The target was a DUF1128 domain-containing protein: MNKEQMVNEIIQKLKLVNVGVIKPESIDDNKIDELREIHEMVSKRDSFSPSEMSALTDALGQLRK

The starting antibody Fv, numbered sequentially along its heavy (H:) and light (L:) chains, was: VH: QITLKESGPTLVKPTQTLTLTCTVSGFSLTDYSVNWIRQPPGKALEWLGVIFYFGLKAYNAAFMSRLTITKDNSKNQVVLTMNNMDPVDTATYYCARMVLIGDSSIIDYWGQGTLVTVSS VL: DIQMTQSPSSLSASVGDRVTITCKASQDIGYYLAWYQQKPGKAPKLLIYDATTLQTGVPDRFSGSGYGTDFTFTISSLQPEDIATYFCQQKLKSSLTFGQGTKLEIK

All structures and outcomes described here were predicted by a model, and none was measured in an experiment.

## Variant 1: L:L92I

The edit L to I at position L:92, in CDR-L3, left the prediction about level. The leucine had rested against target P50 and shared a backbone hydrogen bond with target S51, while isoleucine held no steady contact. The binder also shifted: among other changes, H:Y53 gained a hydrogen bond to target E52 and H:S105 lost one to target S49. Gains and losses may have cancelled, and the edit was not kept.

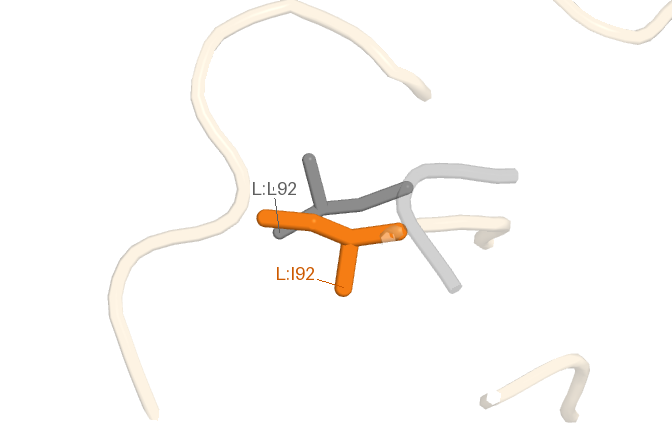
L to I at position L:92, with the old binder overlaid on the new pose, the old side chain gray and the new orange; target residues, otherwise blue, are too distant to appear. Only one of the repeated predictions is pictured each time, with dashes for its possible hydrogen bonds; some don't hold up in repeat predictions, and the text doesn't count them.

## Variant 2: H:Y53Q

With Y to Q at position H:53, in CDR-H2, the variant came out behind in the prediction and was dropped. Tyrosine had both leaned on target R45 and hydrogen-bonded to it. The model could not place the variant reliably, so it is only an inference that neutral glutamine replaced those contacts poorly.

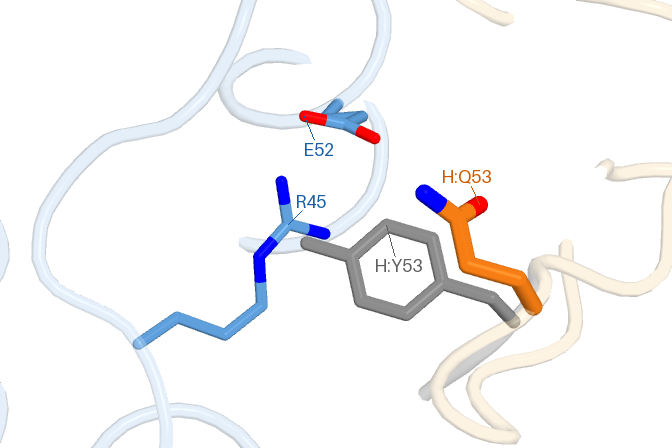
Y to Q at position H:53, with target R45 and E52.

## Variant 3: H:S104G

Changing S to G at position H:104, in CDR-H3, was expected to hurt. Serine had only grazed target S49, and no dependable binding arrangement emerged for the variant, so contacts did not explain the result. Glycine may have loosened the loop. Serine stayed.

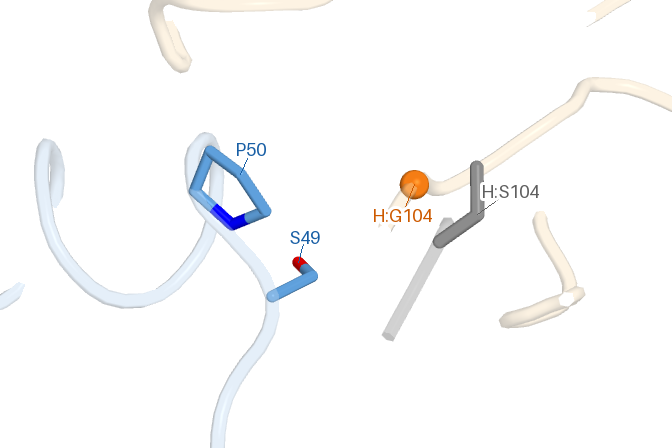
S to G at position H:104, with target S49 and P50.

## Variant 4: H:L100T

L to T at position H:100, in CDR-H3, made little predicted difference. Leucine had lain against target S49, whereas threonine touched target E52 and hydrogen-bonded to it. The trade appeared even, and the parent sequence stood.

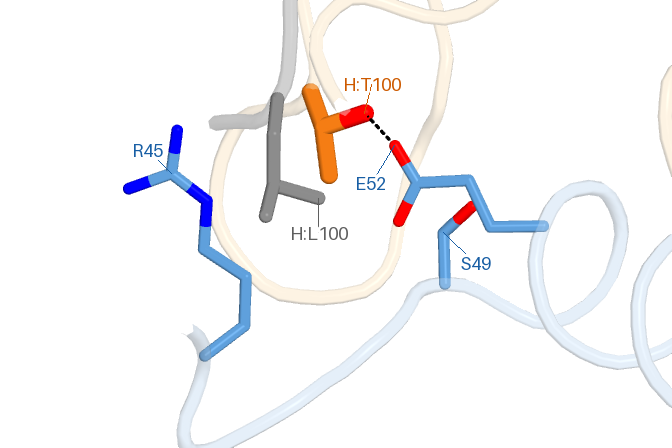
L to T at position H:100, with target R45, S49 and E52.

## Variant 5: H:G55V

After G to V at position H:55, in CDR-H2, the antibody was less likely to bind, by the model. Glycine had just brushed target M41, and the variant's placement was uncertain. A branched side chain may have strained a loop shape that glycine allowed. The edit was discarded.

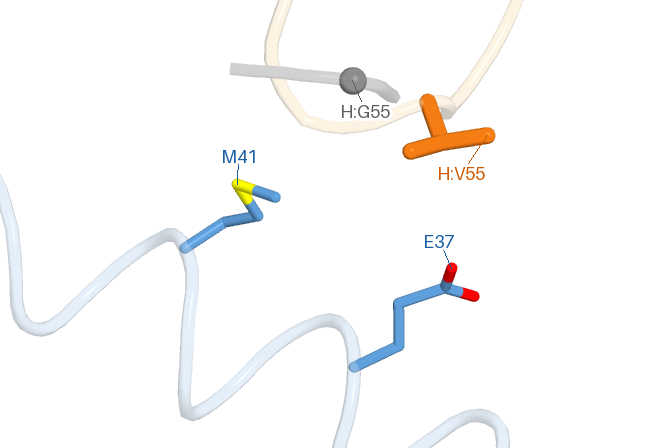
G to V at position H:55, with target E37 and M41.

## Variant 6: H:F54L

The edit F to L at position H:54, in CDR-H2, fell behind in the prediction. The ring had nestled among target M41, F48, E52 and L56. The variant gave no trustworthy structure, but the smaller leucine plausibly covered less of this largely nonpolar patch. Phenylalanine was retained.

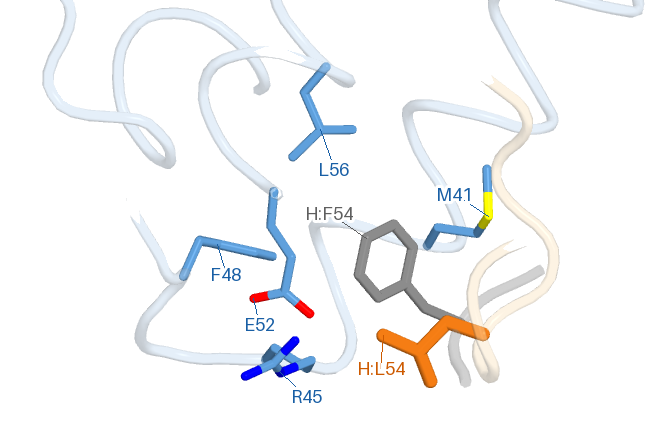
F to L at position H:54, with target M41, R45, F48, E52 and L56.

## Variant 7: H:F52S

F to S at position H:52, in CDR-H2, was expected to hurt badly and was set aside. Phenylalanine had pressed against target E52 and A55. With serine the model found no convincing fit, perhaps because a short polar group could not replace the ring's broad surface.

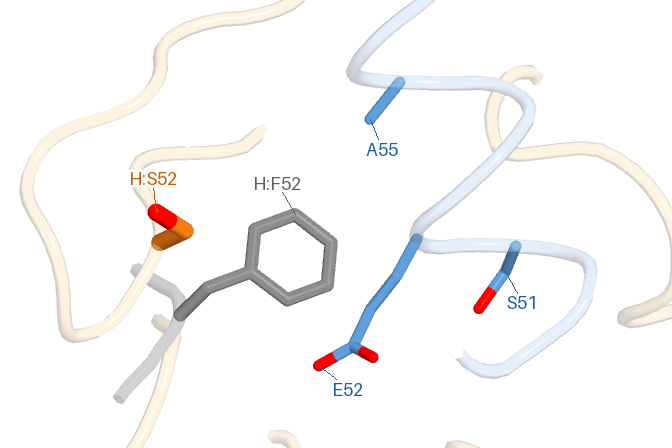
F to S at position H:52, with target S51, E52 and A55.

## Variant 8: H:Y53D

With Y to D at position H:53, the variant came out far ahead in the prediction. Tyrosine's hydrogen bond and packing with target R45 gave way to a salt bridge, although the aspartate also sat near the negative target E52. Since neutral glutamine had fallen behind here, attraction to the arginine probably supplied the gain and outweighed that repulsion. This became the parent sequence.

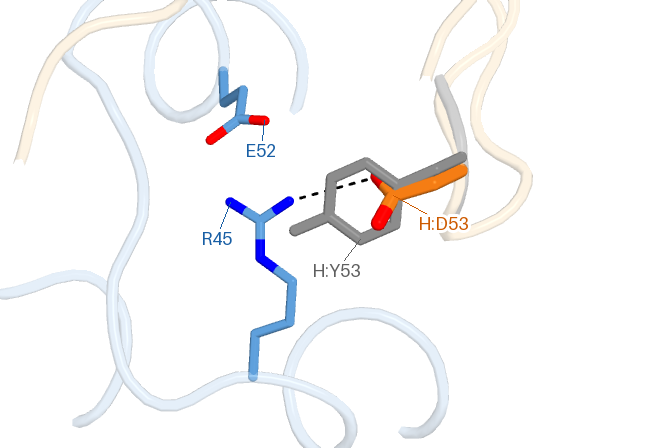
Y to D at position H:53, with target R45 and E52.

## Variant 9: L:L92Y

Changing L to Y at position L:92 made binding less likely, by the model. Tyrosine preserved both the contact with target P50 and the backbone hydrogen bond to target S51. Nearby, L:K91 settled against target S51 while L:S94 lost target A55, suggesting that the bulky ring disturbed the loop. The edit was dropped.

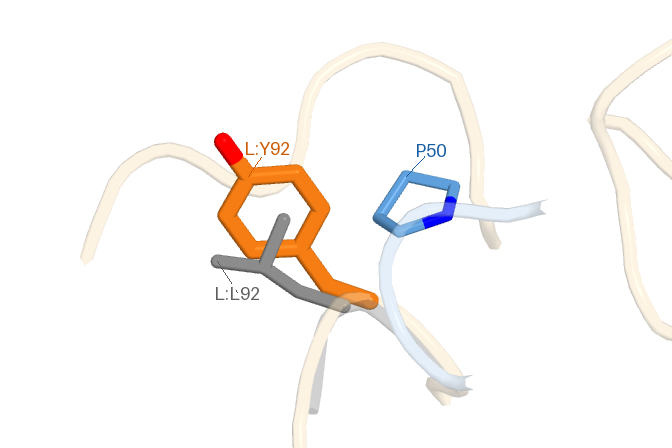
L to Y at position L:92, with target P50.

## Variant 10: L:K91Y

K to Y at position L:91, in CDR-L3, was expected to help. Both residues merely skimmed target S51, and L:L92 lost its contact with target P50, so the contacts offered no explanation. Tyrosine may have supported the loop better, or removing the charge may have mattered. The edit joined H:D53 in the parent sequence.

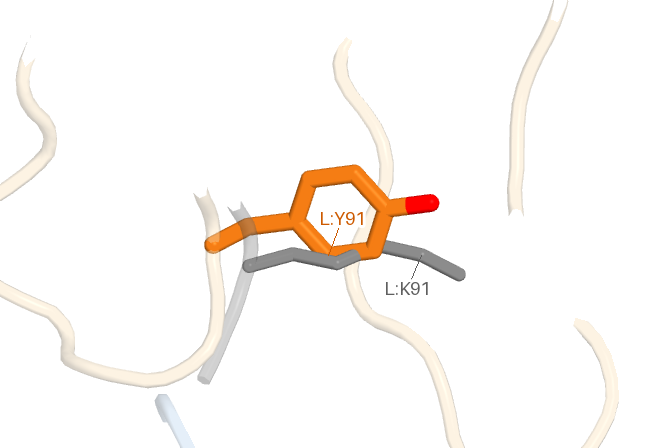
K to Y at position L:91, with no target residue near enough to show.

## Variant 11: L:L92I

Tried on the updated parent sequence, L to I at position L:92 came out about even in the prediction. This time the backbone hydrogen bond to target S51 survived. H:S105 gained a hydrogen bond to that same serine and L:K93 met target S54, but H:F54 lost target F48. Leucine stayed.

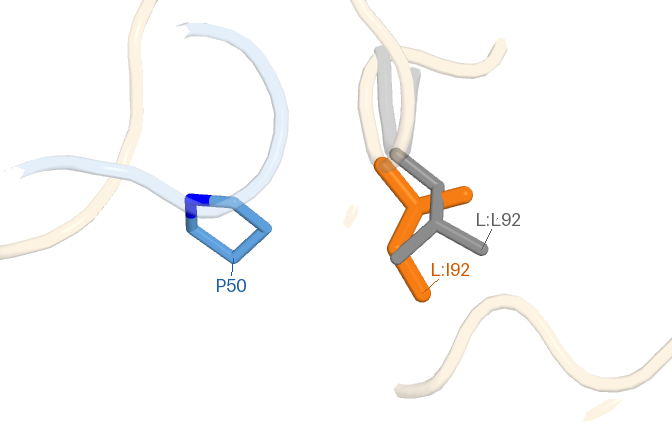
L to I at position L:92, with target P50.

## Variant 12: L:K93R

The edit K to R at position L:93, in CDR-L3, was expected neither to help nor to hurt. Lysine had scarcely reached target S51 and S54. Arginine lay against the latter, and L:L92 regained target P50, but these added contacts apparently counted for little. The edit was not carried forward.

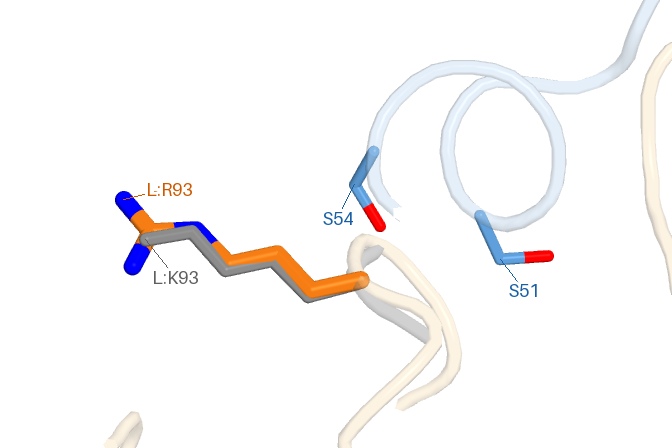
K to R at position L:93, with target S51 and S54.

## Variant 13: H:L100M

After L to M at position H:100, binding was about as likely as before, by the model. In this parent sequence, leucine made only glancing contact with target R45, S49 and E52. The flexible methionine reached target F48 and S49, and L:K93 met target S54, without evident benefit. The parent sequence was unchanged.

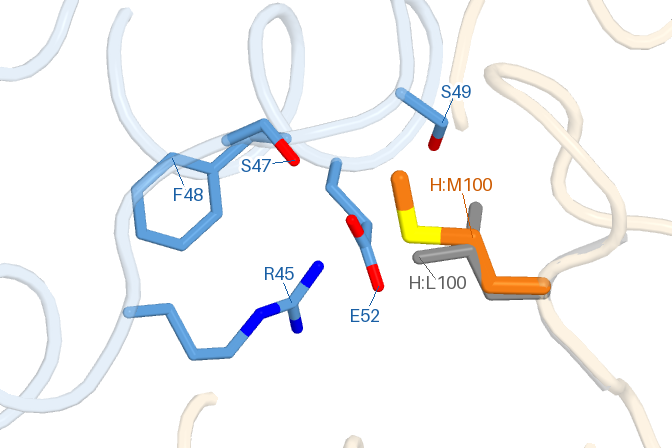
L to M at position H:100, with target R45, S47, F48, S49 and E52.

## Variant 14: H:L56Y

L to Y at position H:56, in CDR-H2, landed far behind in the prediction and was rejected. Like leucine, tyrosine touched target M41, A55, L56 and A59, and L:L92 regained target P50. Lost contacts therefore could not explain the drop. The larger ring and its polar hydroxyl may have fitted this nonpolar helical surface poorly.

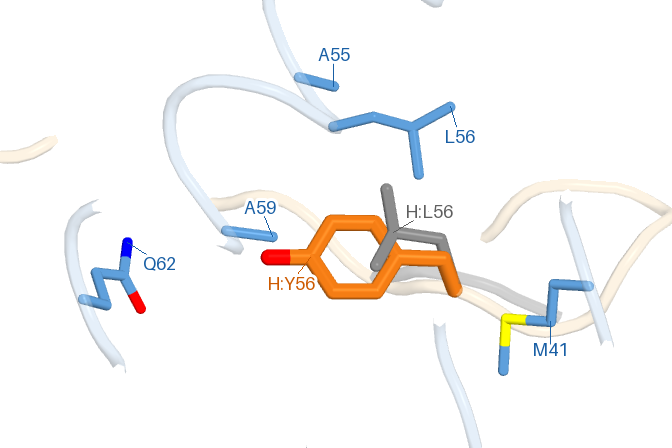
L to Y at position H:56, with target M41, A55, L56, A59 and Q62.

## Variant 15: H:G55I

Changing G to I at position H:55 was expected to hurt greatly. Where glycine had brushed target M41, isoleucine rested on target E37. Although L:L92 recovered target P50, H:D53 lost its salt bridge to target R45 and its closeness to target E52, and H:F54 lost target F48. Together with the valine result, this suggested that a branched residue here displaced its neighbours. Glycine remained.

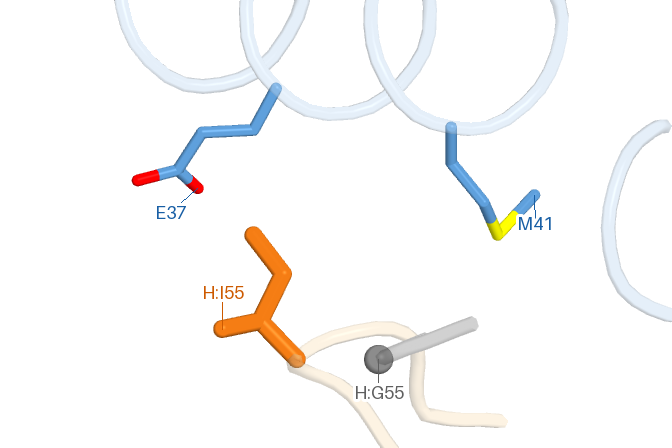
G to I at position H:55, with target E37 and M41.

## Variant 16: L:L92M

With L to M at position L:92, the prediction hardly moved. Methionine kept the backbone hydrogen bond to target S51, which needs no particular side chain, and added contact with target P50, while L:K93 met target S54. Extra packing here again seemed to matter little, and the edit was not adopted.

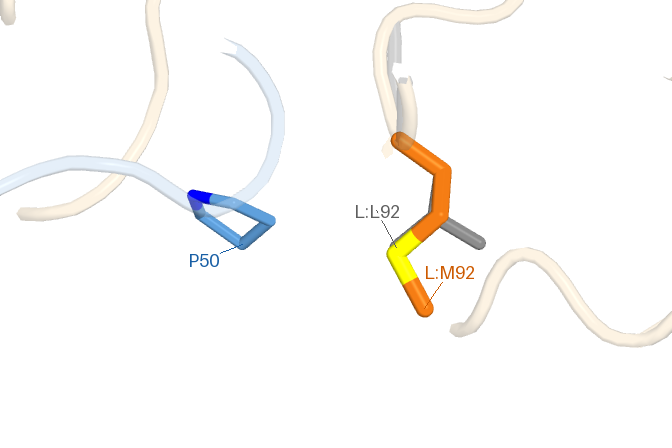
L to M at position L:92, with target P50.

## Variant 17: H:L56V

The edit L to V at position H:56 left the antibody far less likely to bind, by the model. The shorter valine still touched target M41, A55 and L56 but missed target A59. L:L92 regained target P50, yet the H:D53 salt bridge disappeared, as did the contact of H:F54 with target F48. With tyrosine also far behind, leucine's size and shape seemed important, and it was kept.

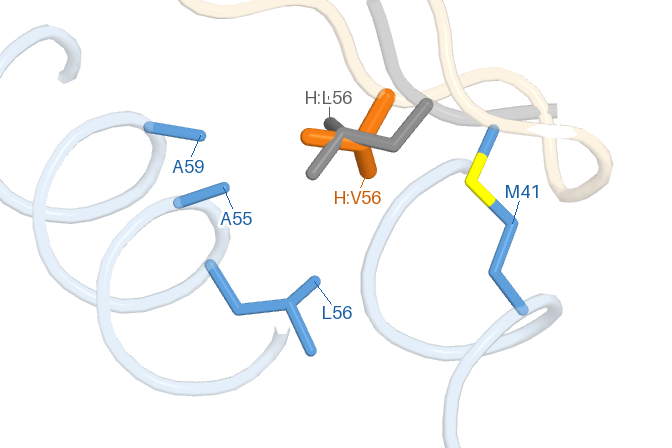
L to V at position H:56, with target M41, A55, L56 and A59.

## Variant 18: H:F54I

F to I at position H:54 came out behind in the prediction. Isoleucine held on to target M41 and picked up target R45, but gave up target F48, E52 and L56. Elsewhere, L:K93 met target S54. As with leucine, a smaller nonpolar side chain apparently could not stand in for the ring, and the edit was discarded.

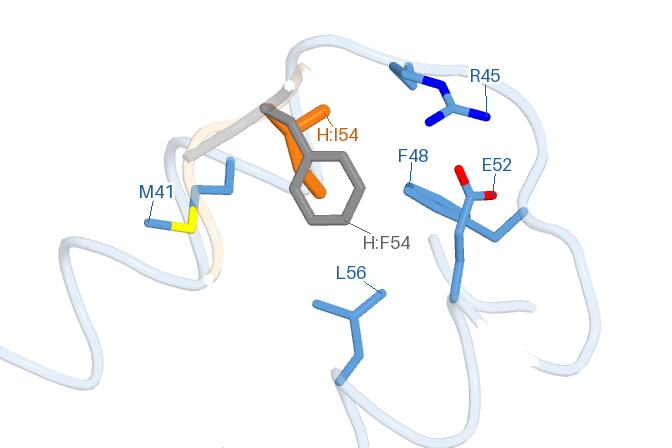
F to I at position H:54, with target M41, R45, F48, E52 and L56.

## The final sequence

The best design overall was: VH: QITLKESGPTLVKPTQTLTLTCTVSGFSLTDYSVNWIRQPPGKALEWLGVIFDFGLKAYNAAFMSRLTITKDNSKNQVVLTMNNMDPVDTATYYCARMVLIGDSSIIDYWGQGTLVTVSS VL: DIQMTQSPSSLSASVGDRVTITCKASQDIGYYLAWYQQKPGKAPKLLIYDATTLQTGVPDRFSGSGYGTDFTFTISSLQPEDIATYFCQQYLKSSLTFGQGTKLEIK

It carried Y to D at position H:53 and K to Y at position L:91. It came out far ahead of the starting antibody in the prediction, with moderate confidence in the modelled interface.

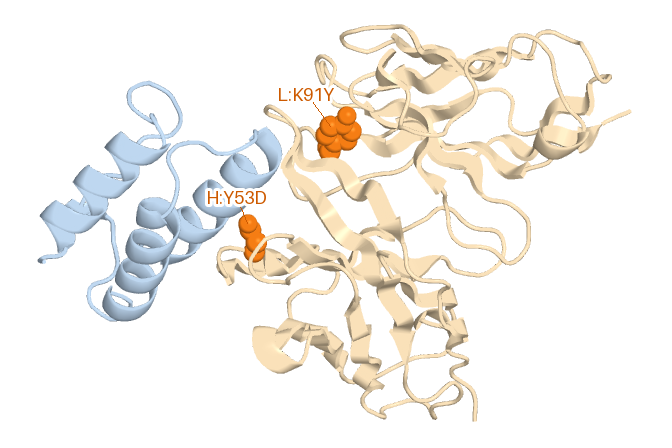
The final complex, with the target pale blue, the binder pale orange, and the edited side chains H:D53 and L:Y91 as orange spheres.

## What the predictions favored for this target

CDR-H2 carried the modelled interface. The predictions favored a negative charge at H:53, facing target R45, amid closely fitted nonpolar side chains: phenylalanine at H:52 against target E52 and A55, phenylalanine at H:54 across target M41, F48, E52 and L56, and leucine at H:56 against target M41, A55, L56 and A59. Glycine was preferred at H:55, probably because it let these neighbours sit properly.

Around that core, H:S105 hydrogen-bonded to target S49 and the L:L92 backbone to target S51, while L:Y32 touched target P50 and L:S94 touched target A55. Tyrosine was favored over lysine at L:91 despite minimal contact. There was latitude for leucine, threonine or methionine at H:100, leucine, isoleucine or methionine at L:92, and lysine or arginine at L:93, where added contacts alone brought no predicted gain.

The predictions argued against replacing the rings at H:52 and H:54 with smaller side chains, putting glutamine at H:53 or a branched residue at H:55, and making H:56 either larger or smaller. Outside that loop, they disfavored glycine at H:104 and tyrosine at L:92.